The target is an OmpA family protein from Bacteroidota.

Target sequence: MKYCLLFLFTFLNIAAFAQDYKLEGNEVKIEKPVLFESGLAKLKPESTAALEIIKKYLDDKSYISLLRVECHTDNGGNENNNQLLSEKRAMTVCTALVKMGVDCKRLIAVGFGSTKPVADNGTAEGKVANRRISFINAALRSRPIGGMPVDGGGKVAGDICAQ

Starting minibinder sequence: MSFMTIEEIIRYQSDPEFREFLRRNWRRIRREELGDVSPEEFRRRFRKFARGEITDPEARSAFYELAMELEALFLEEEERQ

Modelled complex:
């Protein structure tokens, strides 16, 4: 067994190298899609696999006290409608996770509408990239580790525990 | 300074004996290698290192996860004081 300054790179509690998620900063990236019926906040059945990955992730990491579920749209259509749809979609994902057994206190739903693009809304490919759900590690043991959810236009969709 | 390969880092992610060793010895390792940095400063340094020094996405993901788990240990220790 080797012990060195790079030792801090070597520890993670992962049972298998074929992980269903990858971390990039505070973001939990998953390969399975979270999909909605067109123009609605209703989840397609294909979304269940993605939510199971997130539930297992949270079950395995009890020290993650808050996961932020962010929903983003492209810039098409009315921005007020995009904001409202993004809030409803984020809430729907969180509500589904609660029904699967995730503690509602560990979730926060945030809608961004089109205010935080990650790609060029002027191209079809960019719009697809901007229509996304992001899972963000927001607090460890009740200590915040990310930015404010409203920074850049985000709105908290409501109280998940009141649903 | 010994240097682990990326493959060794990933392999150690799943080694329960290595994880237990780190958990048992974390306070000593922290003191000897990091000094009295805050959990926030620890996170900042590790994220900066991952962004600047680790180019393989699998290894970078493993490193972010390790950093997060170690920060959680820092926070647990603060709660006990």
């Amino acid at each position: 067994m080797k012990y060195c300054l790079l030792f801090l790179f070597t520890f993670l509690n992962i049972a298998a190298f074929a992980q269903d998620y990858k971390l990039e900063g505070n973001e939990v990236k998953i390969e399975k899609p979270v999909l909605f019926e067109s123009g609605l906040a209703k989840l397609k059945p294909e979304s269940t696999a993605a939510l199971e990955i997130i539930k297992k992730y949270l079950d395995d990491k009890s020290y993650i006290s808050l996961l932020r579920v962010e929903c983003h749209t492209d810039n098409g259509g009315n921005e007020n409608n995009n904001q409202l749809l993004s809030e409803k979609r984020a809430m729907t994902v969180c509500t589904a996770l609660v029904k699967m057994g995730v503690d509602c206190k560990r979730l926060i739903a945030v809608g961004f509408g089109s205010t935080k693009p990650v790609a060029d809304n002027g191209t079809a490919e960019g719009k697809v990239a901007n229509r996304r759900i992001s899972f963000i590690n927001a607090a460890l043991r009740s200590r915040p580790i990310g930015g404010m959810p409203v920074d850049g236009g985000g709105k908290v969709a409501g109280d998940i525990c009141a649903q | 300074m010994s240097f682990m390969t990326i493959e060794e880092i990933i392999r150690y992610q799943s080694d329960p004996e290595f994880r237990e060793f780190l958990r048992r010895n974390w306070r000593r390792i922290r003191r000897e290698e990091l000094g009295d940095v805050s959990p926030e400063e620890f996170r900042r340094r590790f994220r900066k290192f991952a962004r600047g020094e680790i180019t393989d996405p699998e290894a970078r993901s493993a490193f972010y996860e390790l950093a997060m788990e170690l920060e959680a240990l820092f926070l647990e220790e603060e709660e006990r004081q």

All structures and outcomes here come from computation, and none from experiment.

The first variant changes binder phenylalanine 18 to tryptophan, at a helix 2 position with no stable target contact. As modelled, Trp18 in the binder leaves binding about as it is. The larger ring rests against target Phe11, but the pose shifts and binder Met68 loses target Tyr63 and Ile64, so gain and loss may cancel. The starting design remains the parent.

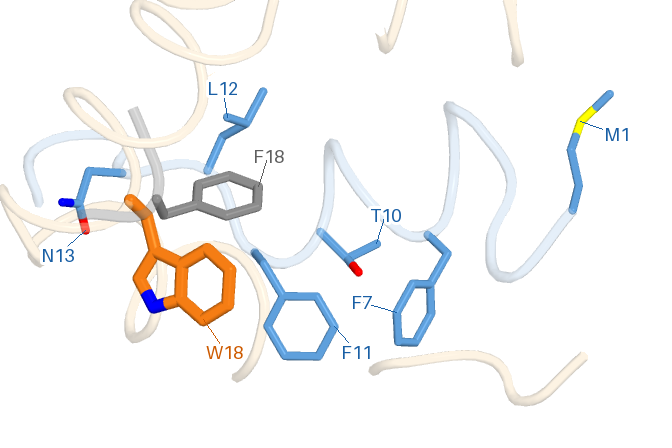
Binder phenylalanine 18 (gray) to tryptophan (orange), with target residues including Phe7, Phe11 and Leu12 in blue. The close-ups each come from a single predicted structure, whose polar contacts are dashed; a bond that most other predictions lack is treated as absent in the text.

The next variant changes binder isoleucine 10 to valine, serine 61 to proline and glutamate 65 to tyrosine. Ile10, in helix 1, has no regular partner. In helix 4, Ser61 lies against target Lys22 and hydrogen-bonds to the Leu23 backbone, while Glu65 hydrogen-bonds to target Tyr21 and forms a salt bridge with Lys61. With these replacements, the predicted complex seems far more loosely bound. No reliable pose emerges. Proline may distort the helix, and tyrosine cannot keep the salt bridge, but their effects are not separated.

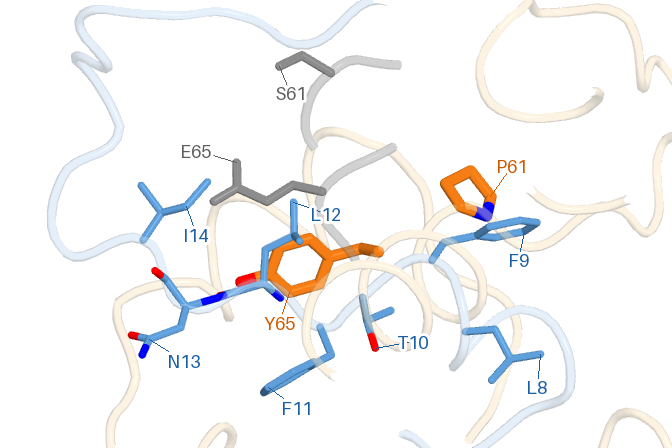
Binder glutamate 65 to tyrosine and serine 61 to proline, overlaid on the parent's pose, with target Leu8 through Asn13 and Ile14.

In binder helix 1, tyrosine 12 goes to glycine and glutamine 13 to tyrosine. The old residues only graze target Thr10 and Phe17, respectively. Calculations indicate that the pair is roughly neutral toward complex formation, and the parent stays. In a shifted pose, Gly12 has no lasting contact and Tyr13 meets target Leu12, perhaps exchanging one marginal interaction for another.

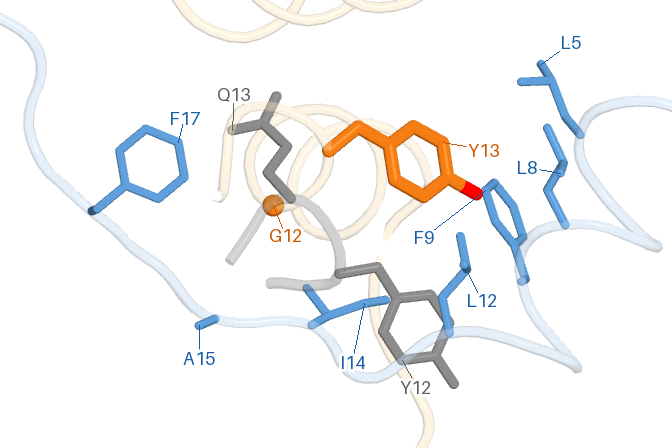
Binder glutamine 13 to tyrosine and tyrosine 12 to glycine, with target Phe9, Leu12 and Phe17.

Binder leucine 22 to isoleucine, in helix 2, comes with leucine 70 to arginine, in helix 4. Neither leucine consistently touches the target. Grafting these onto the parent loosens its predicted grip. The new residues also lack stable contacts, yet the pose moves: binder Arg43 leaves target Ile145, and target Arg141 trades its salt bridge from binder Glu79 to Glu76. The contacts offer no clear explanation, though altered packing within the binder is possible.

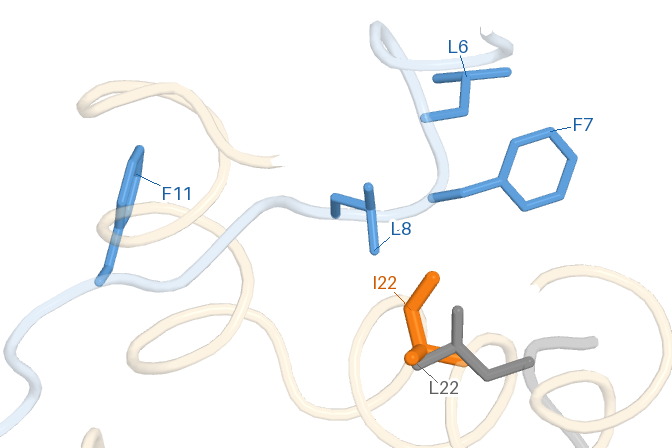
Binder leucine 22 to isoleucine, with target Leu6, Phe7, Leu8 and Phe11.

Another variant changes binder serine 2 to glycine, phenylalanine 18 to lysine and leucine 66 to alanine. Ser2, in a loop, brushes target Cys4, while Phe18 and helix 4's Leu66 have no regular partners. In the prediction, these replacements leave binding essentially as it is, and none is kept. Lys18 lies against target Phe11, and Ala66 against target Phe9, Thr10 and Ile14. The shifted pose costs binder Glu79 its salt bridge to target Arg141, which may offset the added packing.

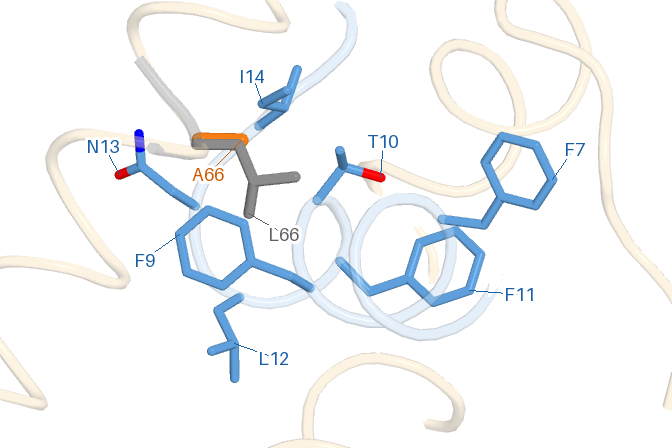
Binder leucine 66 to alanine, with target Phe9, Thr10 and Ile14.

Binder glutamate 33 to phenylalanine is paired with tyrosine 64 to aspartate. Glu33, in helix 2, skims target Leu5, and Tyr64, in helix 4, covers target Leu23, Glu24 and Gly25. With both changes, the modelled complex seems about as tightly bound, so the parent stands. Phe33 lightly touches target Phe11, Leu12 and Asn13, while Asp64 keeps target Leu23 and hydrogen-bonds to the Gly25 backbone. That bond may compensate for the lost ring, but the pose is different, which limits the comparison.

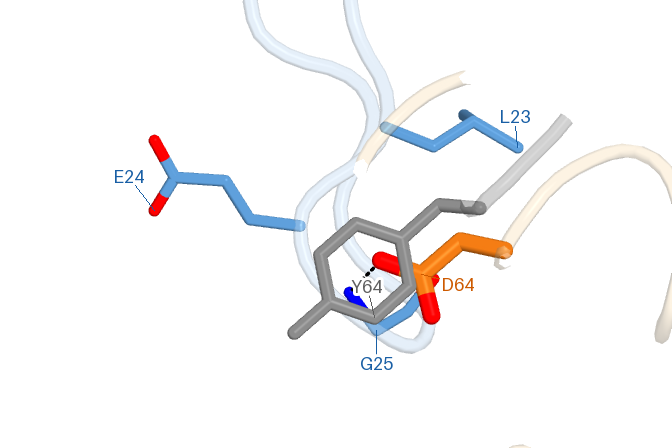
Binder tyrosine 64 to aspartate, with target Leu23, Glu24 and Gly25.

Next come binder isoleucine 10 to valine, arginine 47 to tyrosine and methionine 68 to leucine. Ile10 has no stable contact, and Arg47, in helix 3, only just reaches target Gly25, Asn26 and Ile145. Met68, in helix 4, sits against target Tyr63, Ile64, Asn137 and Leu140. Calculations indicate that the set favors complex formation, and it becomes the parent. Tyr47 lies on target Gly25 and Asn26 and hydrogen-bonds to the latter, Leu68 touches target Leu140, and Val10 remains unengaged. Binder Tyr64 also gains a hydrogen bond to target Glu24. A flat ring may suit the exposed backbone at glycine better than flexible arginine does, although the credit cannot be divided here.

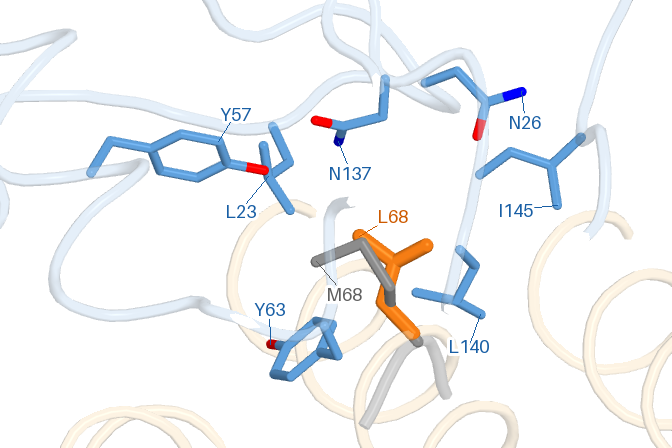
Binder methionine 68 to leucine, with target Tyr63, Asn137 and Leu140.

On this parent, binder leucine 34 goes to phenylalanine and glutamate 65 to asparagine. Leu34, in helix 2, has no regular partner, whereas Glu65 engages target Tyr21, Leu23 and Lys61. Grafting the pair on improves the predicted grip, and both are carried forward. Asn65 hydrogen-bonds to target Tyr21 and Lys61 and still touches Leu23, suggesting that a neutral amide can stand in for the charge. Phe34 makes no lasting contact, but either replacement could drive the shift that lets binder Ser14 hydrogen-bond to target Gln19.

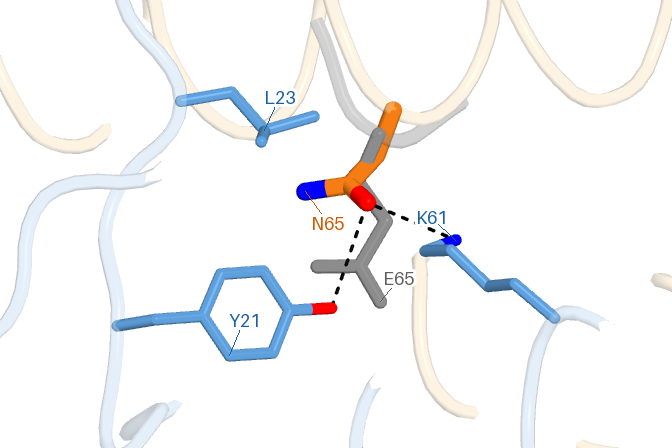
Binder glutamate 65 to asparagine, with target Tyr21, Leu23 and Lys61.

Binder phenylalanine 18 to valine is combined with glutamate 78 to glutamine. Phe18 now rests on target Phe9 and Phe11, and Glu78, in helix 4, forms a salt bridge with target Arg143. As computed, these replacements in the binder weaken binding. Val18 meets target Phe7 instead, Gln78 has no stable partner, and binder Ser14 loses its bond to target Gln19. The lost charge pair, the reduced aromatic packing or both could be responsible.

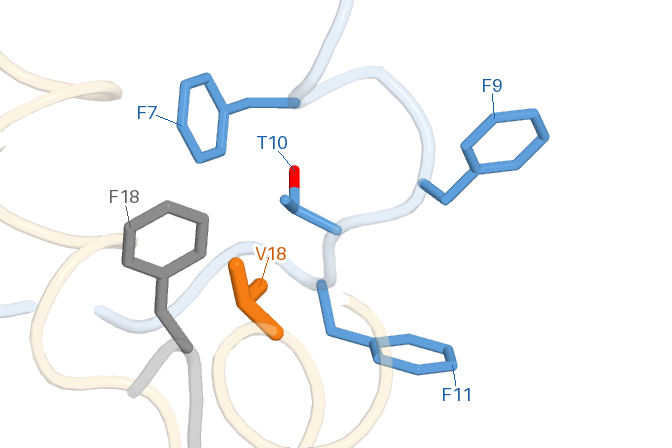
Binder phenylalanine 18 to valine, with target Phe7, Phe9, Thr10 and Phe11.

Binder glutamate 71 to methionine alters a helix 4 residue that lies against target Leu140. With this replacement, the predicted complex seems more tightly bound, and Met71 joins the parent. It touches the same leucine, and a flexible nonpolar chain probably suits that surface better than a carboxylate, which is costly to shield from water. Binder Leu68 also picks up packing against target Leu140, as do binder Gln13 against target Gln19 and binder Phe21 against target Leu8.

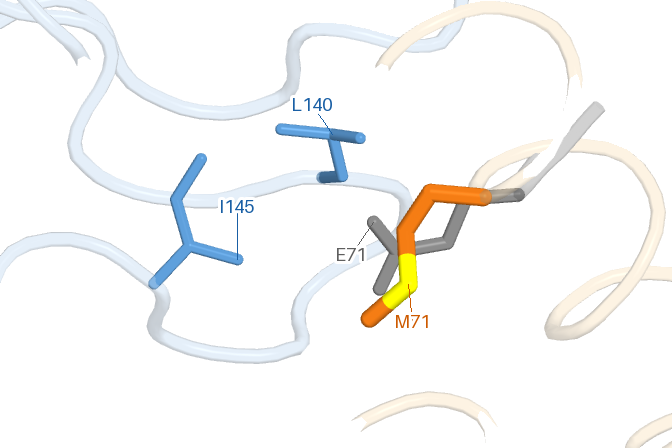
Binder glutamate 71 to methionine, with target Leu140 and Ile145.

Binder tyrosine 47 to asparagine changes the residue that covers target Gly25 and hydrogen-bonds to Asn26. Calculations indicate that this disfavors complex formation. Asn47 holds no consistent contact, and binder Tyr64 loses its hydrogen bond to target Glu24, although binder Arg43 gains one to target Asn26. Asparagine is probably too short to span the gap, which points to the value of tyrosine's reach and ring.

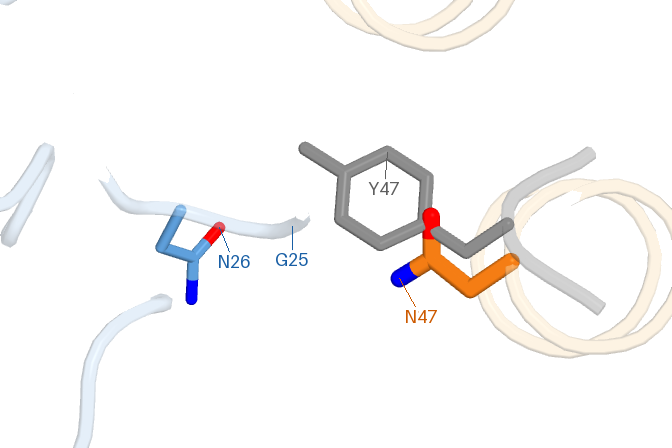
Binder tyrosine 47 to asparagine, with target Gly25 and Asn26.

Binder glutamate 58 to aspartate shortens a helix 4 side chain that has no stable contact in the current parent. Grafting it on leaves the predicted grip about unchanged, and it is not kept. Asp58 forms a salt bridge with target Lys22, but such a pair may add little where water competes for both charges.

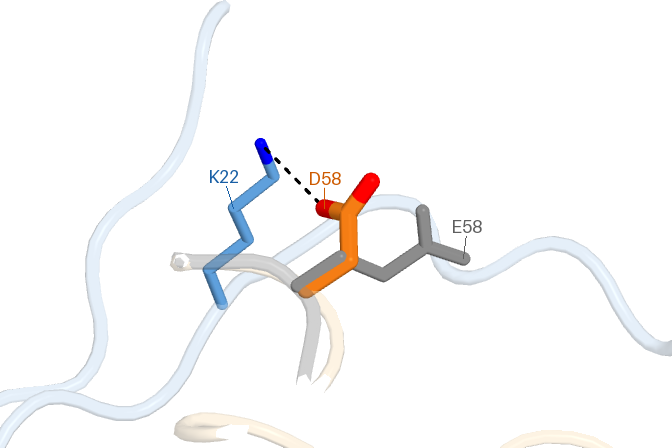
Binder glutamate 58 to aspartate, with target Lys22.

Binder threonine 5 to glutamate accompanies alanine 72 to tyrosine. Thr5, in a loop, has no regular partner, and Ala72, in helix 4, sits against target Tyr63. By prediction, the pair weakens binding to the target. Glu5 stays unengaged, while Tyr72 touches target Tyr63 and Arg141. The pose shifts, and packing is lost between binder Glu76 and target Arg141 and between binder Phe21 and target Phe9. The ring may crowd a spot that fits alanine, though Glu5 could contribute.

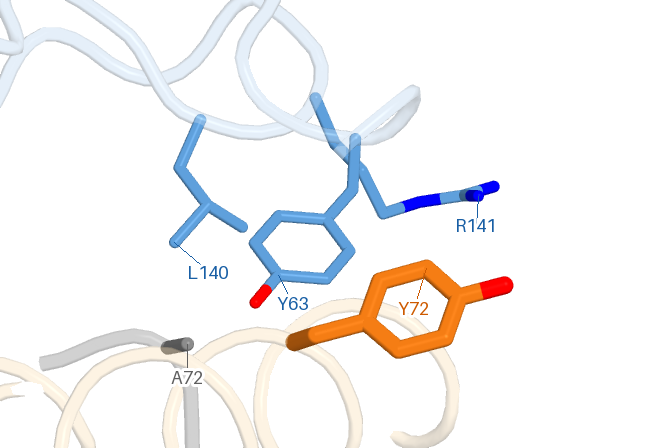
Binder alanine 72 to tyrosine, with target Tyr63, Leu140 and Arg141.

The next variant changes binder methionine 1 to tyrosine and glutamate 17 to isoleucine. The terminal Met1 has no lasting contact, and Glu17, in helix 2, leans on target Leu12. With these changes, the modelled complex seems more loosely bound. Neither new residue settles on the target, and binder Tyr12, Phe18 and Phe21 all leave target Phe9 as the pose moves. New contacts elsewhere, including binder Met4 with target Leu8, apparently do not make up for that aromatic cluster.

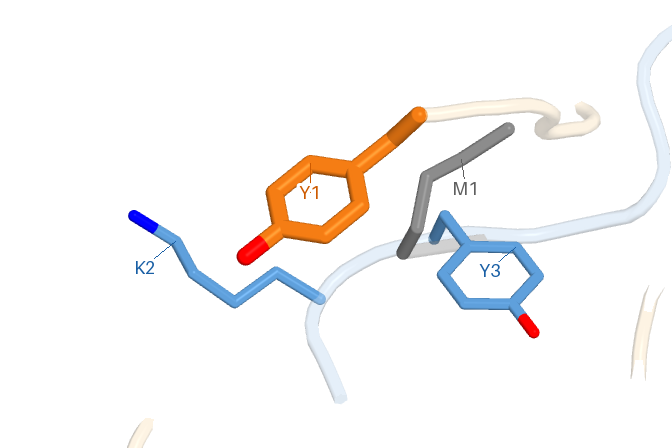
Binder methionine 1 to tyrosine, with the parent overlaid on the variant's pose and target Lys2 and Tyr3 drawn.

Binder aspartate 15 to serine comes with tyrosine 47 to arginine and leucine 68 to methionine. Asp15, in a loop, touches target Ile14, Tyr47 engages target Gly25 and Asn26, and Leu68 rests on target Tyr63 and Leu140. Calculations indicate that the set strongly disfavors complex formation. Ser15 has no stable contact, Arg47 bonds to target Asn26 without covering Gly25, and Met68 meets target Lys61, Asn137 and Leu140. Binder Tyr12 loses its packing with target Phe9, and binder Gln13 and Ser14 lose their interactions with target Gln19. Removing the ring at binder position 47 plausibly contributes, as with asparagine, but the other replacements may share the cost.

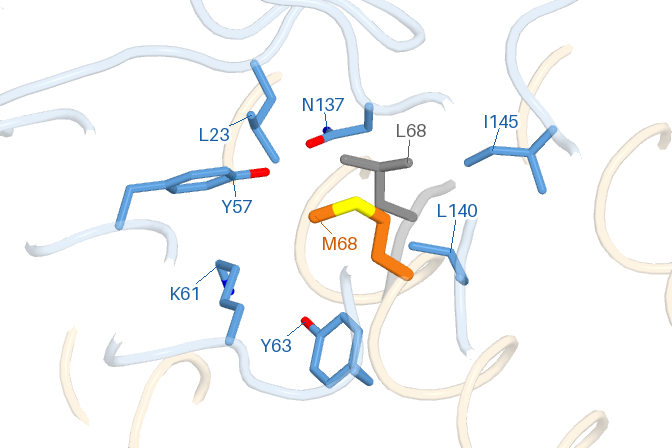
Binder leucine 68 to methionine, with target Lys61, Tyr63, Asn137 and Leu140.

The best design overall carries Val10, Phe34, Tyr47, Asn65, Leu68 and Met71. It is predicted to bind far better than the start, with a confidently modelled interface.

Final sequence: MSFMTIEEIVRYQSDPEFREFLRRNWRRIRREEFGDVSPEEFRRRFYKFARGEITDPEARSAFYNLALELMALFLEEEERQ

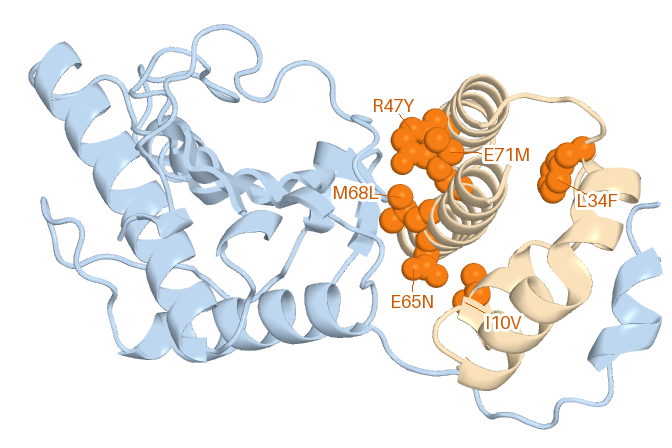
The whole final complex, with the target in pale blue, the binder in pale orange and the side chains that differ from the start as orange spheres.

The predictions favor an interface carried by binder helix 4, with nonpolar side chains facing target Tyr63 and Leu140: leucine at 68 and 75, methionine at 71 and probably a small residue at 72. From helix 3, they favor a tyrosine at 47 that covers target Gly25 and hydrogen-bonds to Asn26. Binder Met71 and Tyr47 have the clearest support, since single replacements test each, whereas Val10, Phe34, Asn65 and Leu68 arrive only in combinations.

Around that patch, the favored design places binder Ser61 and Tyr64 along target Leu23, and a hydrogen-bonding residue at binder position 65 toward target Lys61. Its charges complement the target's: binder Arg19 and Arg60 face target Asp60 and Glu24, binder Glu69 faces target Lys61, and binder Glu40, Glu78 and Glu79 meet target Arg143 or Arg141. Binder Tyr12, Phe18 and Phe21 gather around target Phe9, though contacts in this region change readily between poses.

The predictions argue against a short polar residue at binder position 47 and a carboxylate at 71. Less certainly, because these come from combined replacements, they discourage proline at 61, a bulky ring at 72, removing the charge at 78 and breaking up the aromatic cluster. An added contact alone, even a salt bridge, does not reliably improve predicted binding.